# Side-chain changes in an antibody Fv modelled against an Oligella nucleotidyltransferase domain

This site on the nucleotidyltransferase domain from Oligella poses a mixed chemical problem. Nonpolar side chains and exposed backbone lie among acidic and basic groups, so a binder must cover the former without leaving the latter buried and unpaired. Every structure and effect on binding described here comes from computation, not experiment.

Target sequence: MKPSELLKQNYSKLLELFAKYPEIEKARVFGSVSRGEDTEDSDLDIMITYPVGTCLFTLGGLQNDIEELFPSIKIDLINERHYPDTATSLMNLIYERKH

Starting Fv: VH: EVQLVQSGAEVKKPGASVKVSCKASGYTFTDYSIYWVRQAPGQGLEWIGEIYPKNGETNFNEKFKSRATLTVDTSTSTAYLELSSLRSEDTAVYYCARGLLSGYWGQGTLVTVSS VL: DIQMTQSPSSLSASVGDRVTITCKASQNIFHNLAWFQQKPGKAPKGLIYSADNLLSGVPSRFSGSGSGTDFTLTISSLQPEDFATYYCQQTFSPPYTFGQGTKVEIK

In silico complex, binder last:
Amino acid sequence: MKPSELLKQNYSKLLELFAKYPEIEKARVFGSVSRGEDTEDSDLDIMITYPVGTCLFTLGGLQNDIEELFPSIKIDLINERHYPDTATSLMNLIYERKH
Amino acid sequence: EVQLVQSGAEVKKPGASVKVSCKASGYTFTDYSIYWVRQAPGQGLEWIGEIYPKNGETNFNEKFKSRATLTVDTSTSTAYLELSSLRSEDTAVYYCARGLLSGYWGQGTLVTVSS
Amino acid sequence: DIQMTQSPSSLSASVGDRVTITCKASQNIFHNLAWFQQKPGKAPKGLIYSADNLLSGVPSRFSGSGSGTDFTLTISSLQPEDFATYYCQQTFSPPYTFGQGTKVEIK
Repeated sequence: MKPSELLKQNYSKLLELFAKYPEIEKARVFGSVSRGEDTEDSDLDIMITYPVGTCLFTLGGLQNDIEELFPSIKIDLINERHYPDTATSLMNLIYERKH
Repeated sequence: EVQLVQSGAEVKKPGASVKVSCKASGYTFTDYSIYWVRQAPGQGLEWIGEIYPKNGETNFNEKFKSRATLTVDTSTSTAYLELSSLRSEDTAVYYCARGLLSGYWGQGTLVTVSS
Repeated sequence: DIQMTQSPSSLSASVGDRVTITCKASQNIFHNLAWFQQKPGKAPKGLIYSADNLLSGVPSRFSGSGSGTDFTLTISSLQPEDFATYYCQQTFSPPYTFGQGTKVEIK
């Protein structure tokens, strides 16, 4: 099953995971999923916004939780401050924390 | 094209301070952290810290936290590393880099600390 | 701090050889590993991010693999311009530590 289909099936559960960790301010999907070009072998690329110095346990906990939700695909969680040169211009905002 | 251009080589005495500049161009300066790495002669790479120009937030390798200061000037798209209380073991090439995953690095600044 | 250990410290190989360099993290870093190339007198150059994603402009003979704690950089057919020192870096949590480097000598 493609990452885009798995994302659609599990969308509300994924948003609950982001909400669980107060440091996570925003999340965006990018890469092949955001362009509608993903295949069964594609990664799920997520850009997340969190403060400098967010601790290892928050980042590891979030990564573990998302990998449990999507056990069949590679999950790339990328800080927006450090995003790769290959990031596309198309990014789909999926989560924004309300204050 | 993305460029990071650093200030020239410095020679310092023990106990002095040094301030290295890193001028960025070819991208929106406030979108990415600038991080600093050093390399002593014949040695590997050591991460010093990062600064996020959008809000000035910093984080440091604990080894440097008491002696290192990171600042930015967003009007000139320039980042600065200041290292105080210099010792001979601080002799190294100091690099700035744009974000962890983007692969853009400055050319390096040699800082020599000698008595 | 997360420690990164590379193997081997150095190697010699001929043009056209398949070269493999390994990197081990002291704890789970998931896929958060980058690879860099550094030639003498030059700044490091990024090759790979997130264990297996090539950066723009990097030749396809470079590839990365691994997750968790064990990672590999492979050069499928070594070229003369690949003489350099290679570093891994964990990109999971600060301080973003590097491996000690692997020097690749041609011939």

Heavy- and light-chain residues carry the prefixes H: and L:, and unprefixed residues belong to the target. Numbering is sequential along each chain. Each step is compared with the baseline, the best design up to that point.

## Step 1. H:asparagine 59 to threonine and L:phenylalanine 92 to aspartate

The predicted interaction of the H:Thr59/L:Asp92 variant loses much strength against the baseline. Originally, H:Asn59 in CDR-H2 rests on Val52, and L:Phe92 in CDR-L3 covers helical Leu56, Leu59 and Gly60. The variant cannot be placed reliably and is discarded. A carboxylate on that nonpolar patch is probably costly, although the threonine may contribute.

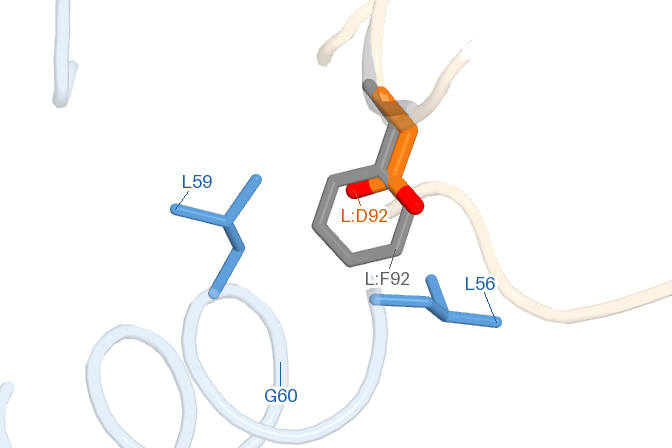
L:phenylalanine 92 to aspartate, overlaid on the earlier pose near Leu56, Leu59 and Gly60, with the old side chain gray, the new one orange and target residues blue. Each close-up shows one of several predicted models, with close polar atoms joined by dashes; a bond that most other predictions lack is treated as absent in the text.

## Step 2. L:phenylalanine 30 to aspartate

L:Asp30 makes predicted binding far weaker. The phenylalanine, in CDR-L1, lies along the target helix at Gly60, Gln63, Asn64 and Glu67. Aspartate yields no dependable model of the complex, plausibly because it removes a broad packing surface and brings negative charge near Glu67. Phenylalanine stays.

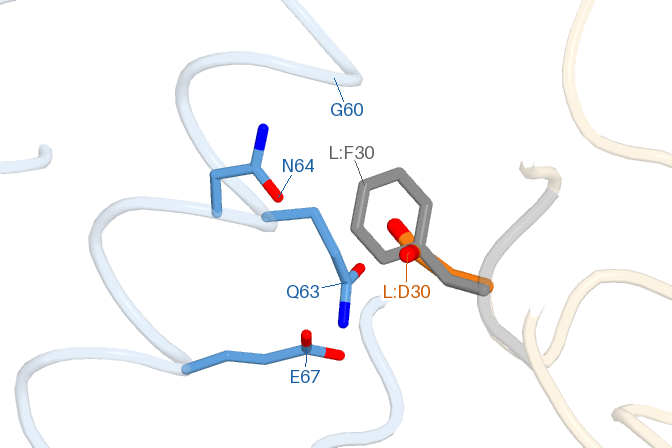
L:phenylalanine 30 to aspartate, overlaid on the earlier pose beside Gly60, Gln63, Asn64 and Glu67.

## Step 3. L:phenylalanine 30 to histidine and L:tyrosine 49 to histidine

With both histidines in place, predicted binding is roughly maintained. L:His30 packs only against Gln63 but adds a hydrogen bond to Glu67. In the framework, L:His49 merely grazes Ile78 and Pro84, whereas tyrosine rests on Pro84. The L:Asn53 hydrogen bond to Asp76 also disappears. The new polar contact may offset these losses, and the baseline is unchanged.

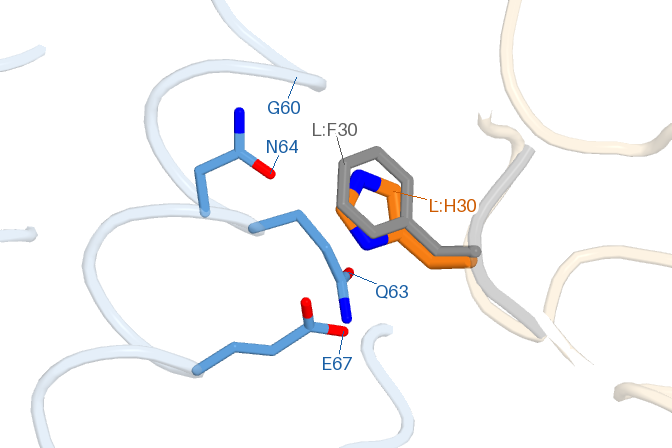
L:phenylalanine 30 to histidine beside Gly60, Gln63, Asn64 and Glu67.

## Step 4. H:leucine 101 to arginine and L:tyrosine 49 to asparagine

The H:Arg101/L:Asn49 variant is expected to interact far more weakly than the baseline. H:Leu101 in CDR-H3 contacts Ile78, His82 and Pro84 and forms a backbone hydrogen bond with His82, while L:Tyr49 shares Pro84. The variant has no convincing bound arrangement and is dropped. Both replacements are more polar, which probably suits this largely nonpolar surface poorly.

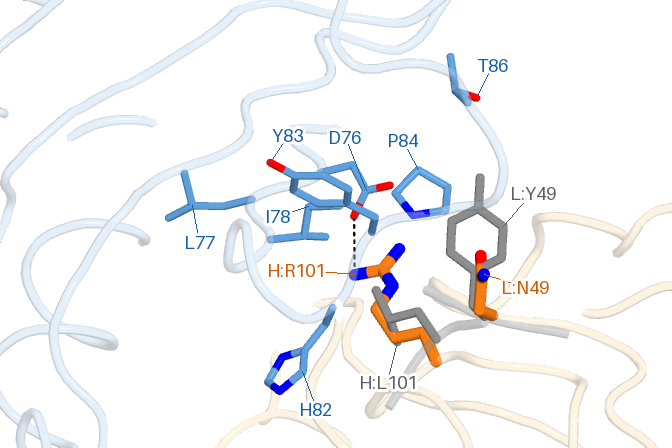
H:leucine 101 to arginine and L:tyrosine 49 to asparagine near Ile78, His82 and Pro84.

## Step 5. L:proline 94 to glutamate

L:Glu94 makes predicted binding stronger. Proline at this CDR-L3 position has no persistent target contact, whereas glutamate hydrogen-bonds to the backbone of Gly53. Along the same target loop, H:Glu57 gains packing against Pro51, and H:Asn59 moves from Val52 to Gly53. Pairing an exposed backbone group likely helps secure the loop. This variant becomes the baseline.

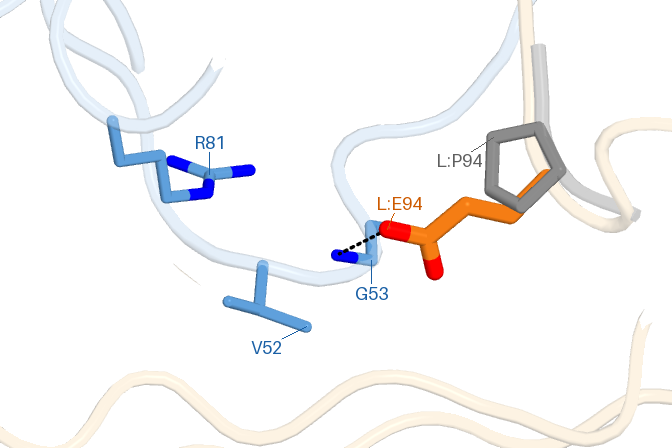
L:proline 94 to glutamate near Val52, Gly53 and Arg81.

## Step 6. L:asparagine 32 to leucine and L:glutamate 94 to lysine

With L:Leu32 and L:Lys94 applied, binding is presumably much reduced. L:Asn32 in CDR-L1 only brushes Gln63 and Leu77, while L:Glu94 holds the Gly53 backbone. The variant's placement is uncertain. A lysine side chain cannot accept a hydrogen bond as glutamate does, and its charge may be unwelcome near Arg81, but leucine could also be responsible. Neither is kept.

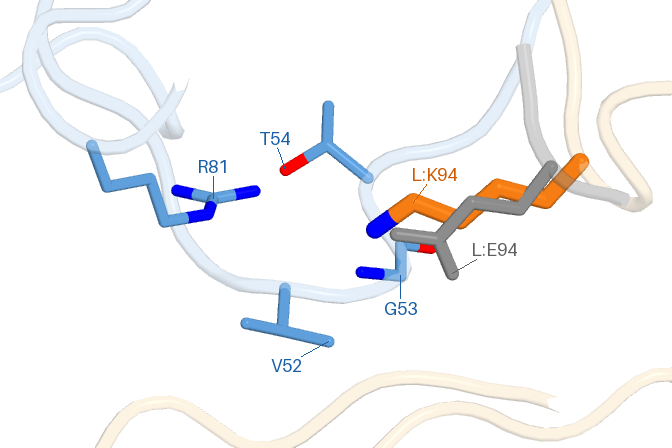
L:glutamate 94 to lysine, overlaid on the earlier pose near Val52, Gly53, Thr54 and Arg81.

## Step 7. L:phenylalanine 30 to leucine and L:aspartate 52 to serine

The modelled interaction of the L:Leu30/L:Ser52 variant falls far below that of the baseline. The changes remove the ring spanning the helix from Gly60 to Glu67 and the CDR-L2 carboxylate that forms a salt bridge with Lys74. No reliable complex emerges, and either loss could account for the result. The baseline stands.

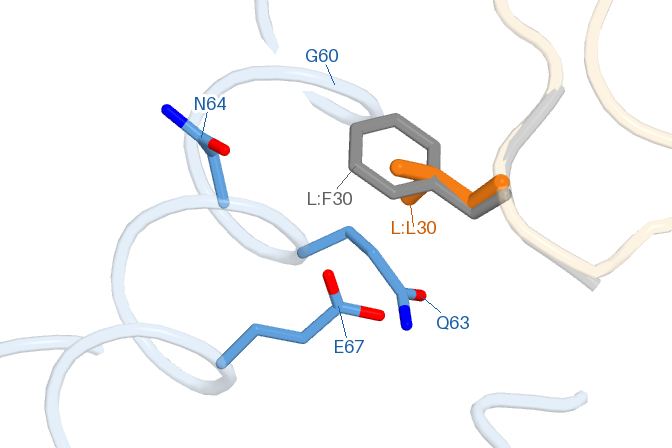
L:phenylalanine 30 to leucine, overlaid on the earlier pose beside Gly60, Gln63, Asn64 and Glu67.

## Step 8. H:tyrosine 35 to leucine and H:glutamate 50 to aspartate

Together, H:Leu35 and H:Asp50 make predicted binding far weaker. H:Tyr35 in CDR-H1 packs against His82 and hydrogen-bonds to it, while H:Glu50 in CDR-H2 touches Val52 and pairs with Arg81. The variant settles into no trustworthy arrangement and is set aside. Leucine lacks the hydroxyl, and aspartate, though still acidic, may be too short to reach Arg81.

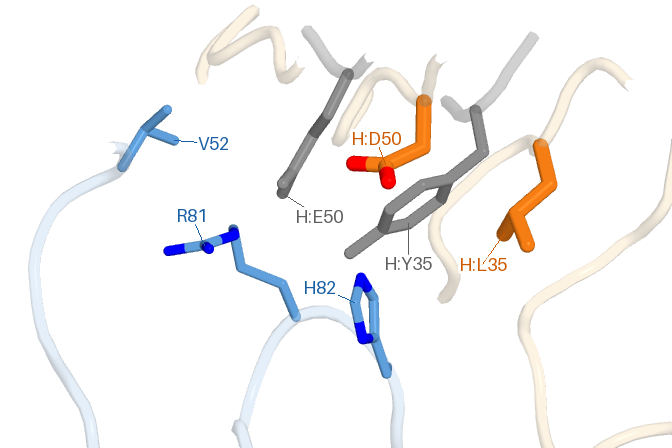
H:tyrosine 35 to leucine and H:glutamate 50 to aspartate near Val52, Arg81 and His82.

## Step 9. L:phenylalanine 30 to tyrosine and L:serine 93 to glycine

With L:Tyr30 and L:Gly93 applied, predicted binding is enhanced. Tyrosine retains packing against Gly60, Gln63 and Asn64, gives up Glu67, and adds a hydrogen bond to Asn64. In CDR-L3, glycine only skims Leu56 and Leu59, whereas serine rests on Leu56. A ring with a polar tip seems suited to this helix face, although glycine may also help by easing the loop's shape. Both join the baseline.

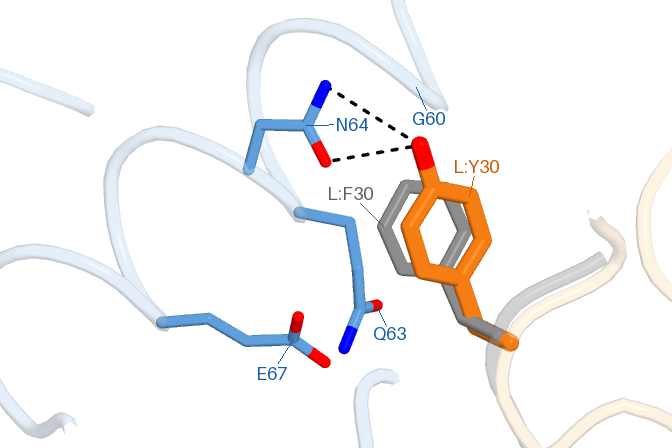
L:phenylalanine 30 to tyrosine beside Gly60, Gln63, Asn64 and Glu67.

## Step 10. H:asparagine 59 to serine and L:glycine 93 to glutamate

The H:Ser59/L:Glu93 variant loses much of the baseline's computed strength. Serine gives up the asparagine's packing against Gly53 and makes only marginal contact with Val52. Glutamate packs against Leu56 more than glycine does, but brings charge to a nonpolar side chain, which may outweigh the added contact. Neither change is retained.

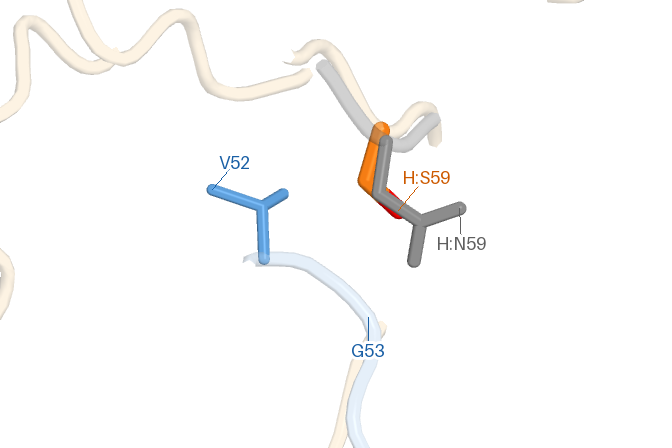
H:asparagine 59 to serine near Val52 and Gly53.

## Step 11. H:serine 33 to arginine and L:tyrosine 30 to phenylalanine

H:Arg33 combined with L:Phe30 makes predicted binding far weaker, and the pair is discarded. H:Ser33 in CDR-H1 hydrogen-bonds to Arg81, including a bond between their backbones. Arginine retains only packing, placing like charges together. Neighbouring contacts shift: H:Tyr52 leaves Arg81 and H:Glu50 leaves Val52, while H:Tyr35 gains a bond to the Arg81 backbone. L:Phe30 loses the Asn64 hydrogen bond but still covers the helix, as in earlier baselines, so arginine is the likelier cause.

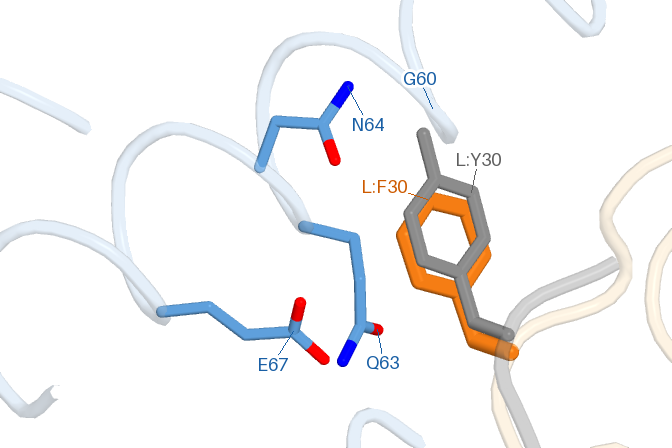
L:tyrosine 30 to phenylalanine beside Gly60, Gln63, Asn64 and Glu67.

## Step 12. H:leucine 100 to phenylalanine and L:tyrosine 49 to asparagine

With H:Phe100 and L:Asn49 applied, binding is presumably reduced. Phenylalanine in CDR-H3 meets His82 as leucine does, with no new partner. Asparagine loses the tyrosine's hold on Ile78 and Pro84, and the backbone hydrogen bond between L:Ser50 and Lys74 disappears. These losses point toward L:Asn49 without isolating it. The baseline is kept.

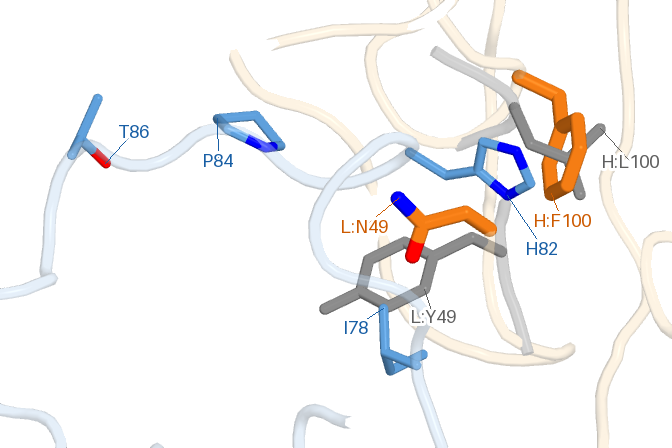
H:leucine 100 to phenylalanine and L:tyrosine 49 to asparagine near Ile78, His82, Pro84 and Thr86.

## Step 13. L:histidine 31 to phenylalanine and L:tyrosine 96 to arginine

The predicted interaction of the L:Phe31/L:Arg96 variant is far weaker than the baseline's. L:His31 in CDR-L1 lies against Lys74, and L:Tyr96 in CDR-L3 lightly touches His82. The variant cannot be positioned with confidence, so its contacts offer no explanation. Arginine may be hard to accommodate near the Arg81–His82 segment. Both changes are dropped.

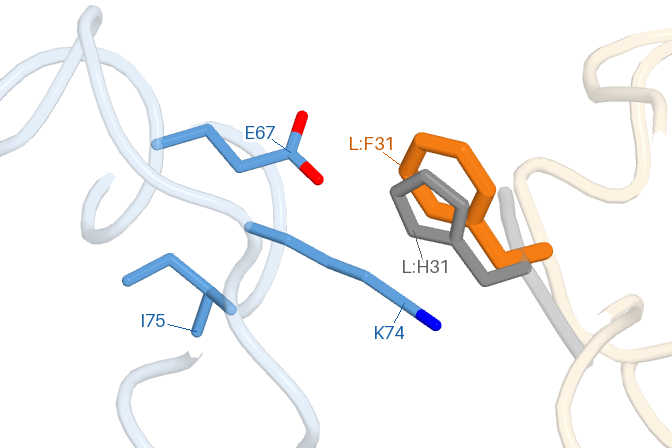
L:histidine 31 to phenylalanine, overlaid on the earlier pose near Glu67, Lys74 and Ile75.

## Step 14. H:tyrosine 35 to arginine and L:tyrosine 96 to tryptophan

H:Arg35 with L:Trp96 makes predicted binding far weaker. Arginine exchanges the tyrosine's packing and hydrogen bond at His82 for a bond to the Arg81 backbone, while tryptophan increases contact with His82. H:Ser33 loses a hydrogen bond to Arg81, H:Glu50 leaves Val52 and H:Glu57 leaves Pro51, although H:Asn59 regains Val52. Added charge or bulk appears to disturb this network, and neither change is adopted.

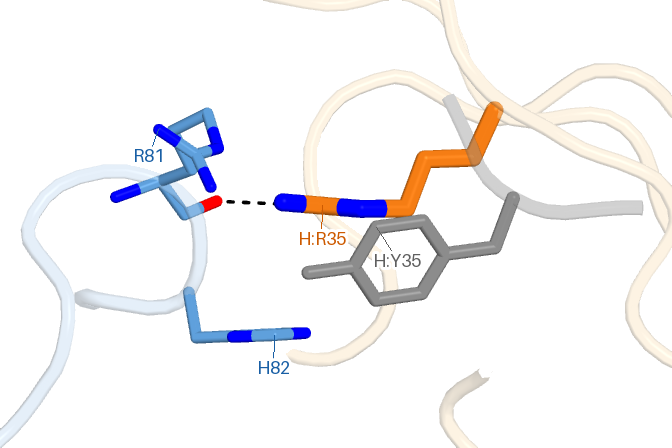
H:tyrosine 35 to arginine beside Arg81 and His82.

## Step 15. H:glycine 103 to lysine and L:phenylalanine 92 to leucine

With H:Lys103 and L:Leu92 applied, predicted binding is enhanced. Lysine extends from CDR-H3 to pack against Asp85, where glycine has no lasting contact, and their opposite charges may help. Leucine preserves the phenylalanine's contacts with Leu56, Leu59 and Gly60. Elsewhere, L:Asn32 and L:Asn53 gain hydrogen bonds to Gln63 and Lys74, respectively. H:Leu101 loses packing on His82, and L:Tyr30 loses its Gly60 packing and Asn64 bond. Neither change is isolated, and both are carried forward.

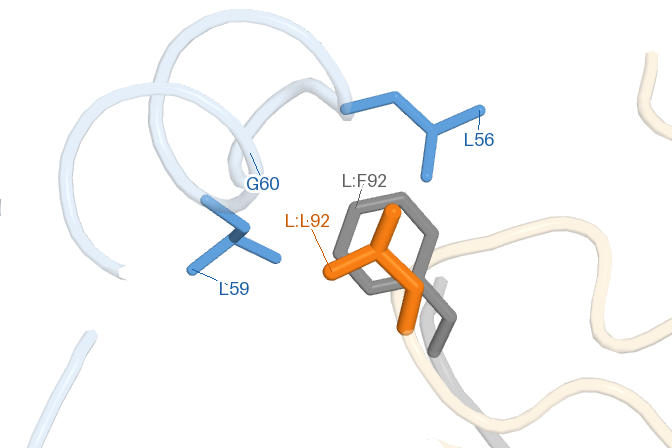
L:phenylalanine 92 to leucine beside Leu56, Leu59 and Gly60.

## The resulting design

The step 15 variant is the best overall, with a confidently modelled interface and far stronger predicted binding than the starting Fv. It carries H:Lys103, L:Tyr30, L:Leu92, L:Gly93 and L:Glu94.

Final Fv: VH: EVQLVQSGAEVKKPGASVKVSCKASGYTFTDYSIYWVRQAPGQGLEWIGEIYPKNGETNFNEKFKSRATLTVDTSTSTAYLELSSLRSEDTAVYYCARGLLSKYWGQGTLVTVSS VL: DIQMTQSPSSLSASVGDRVTITCKASQNIYHNLAWFQQKPGKAPKGLIYSADNLLSGVPSRFSGSGSGTDFTLTISSLQPEDFATYYCQQTLGEPYTFGQGTKVEIK

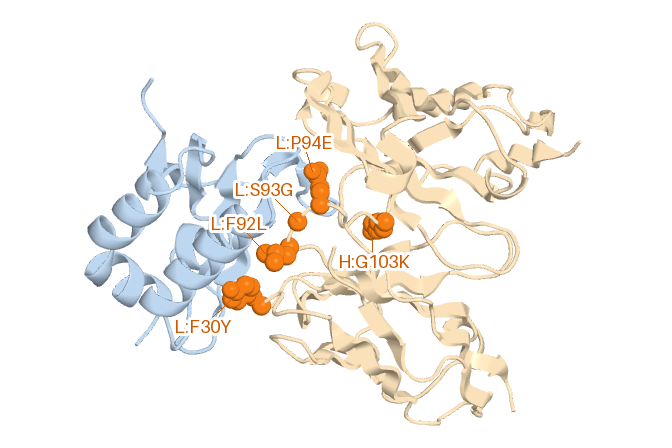
The final complex, with the target pale blue, the binder pale orange and side chains that differ from the start shown as orange spheres.

## What the predictions favor at this site

Around Arg81 and His82, the predictions favor small, polar H:Ser33, the hydroxyl-bearing ring of H:Tyr35 and the long carboxylate of H:Glu50. The target helix suits nonpolar leucine or phenylalanine at L:92 and a ring at L:30, where the final tyrosine hydrogen-bonds to the Gly60 backbone. H:Leu101 and L:Tyr49 cover Pro84 with nonpolar surface. Polar partners complete the interface: L:Glu94 for the Gly53 backbone, L:Asp52 for Lys74 and, tentatively, H:Lys103 for Asp85.

The predictions disfavor aspartate at L:30. With less certainty, because these changes come in pairs, they also argue against acids facing Leu56 and Leu59, positive charge crowded around Arg81 and His82, and shorter side chains at H:50, H:59 or, in the case of asparagine, L:49.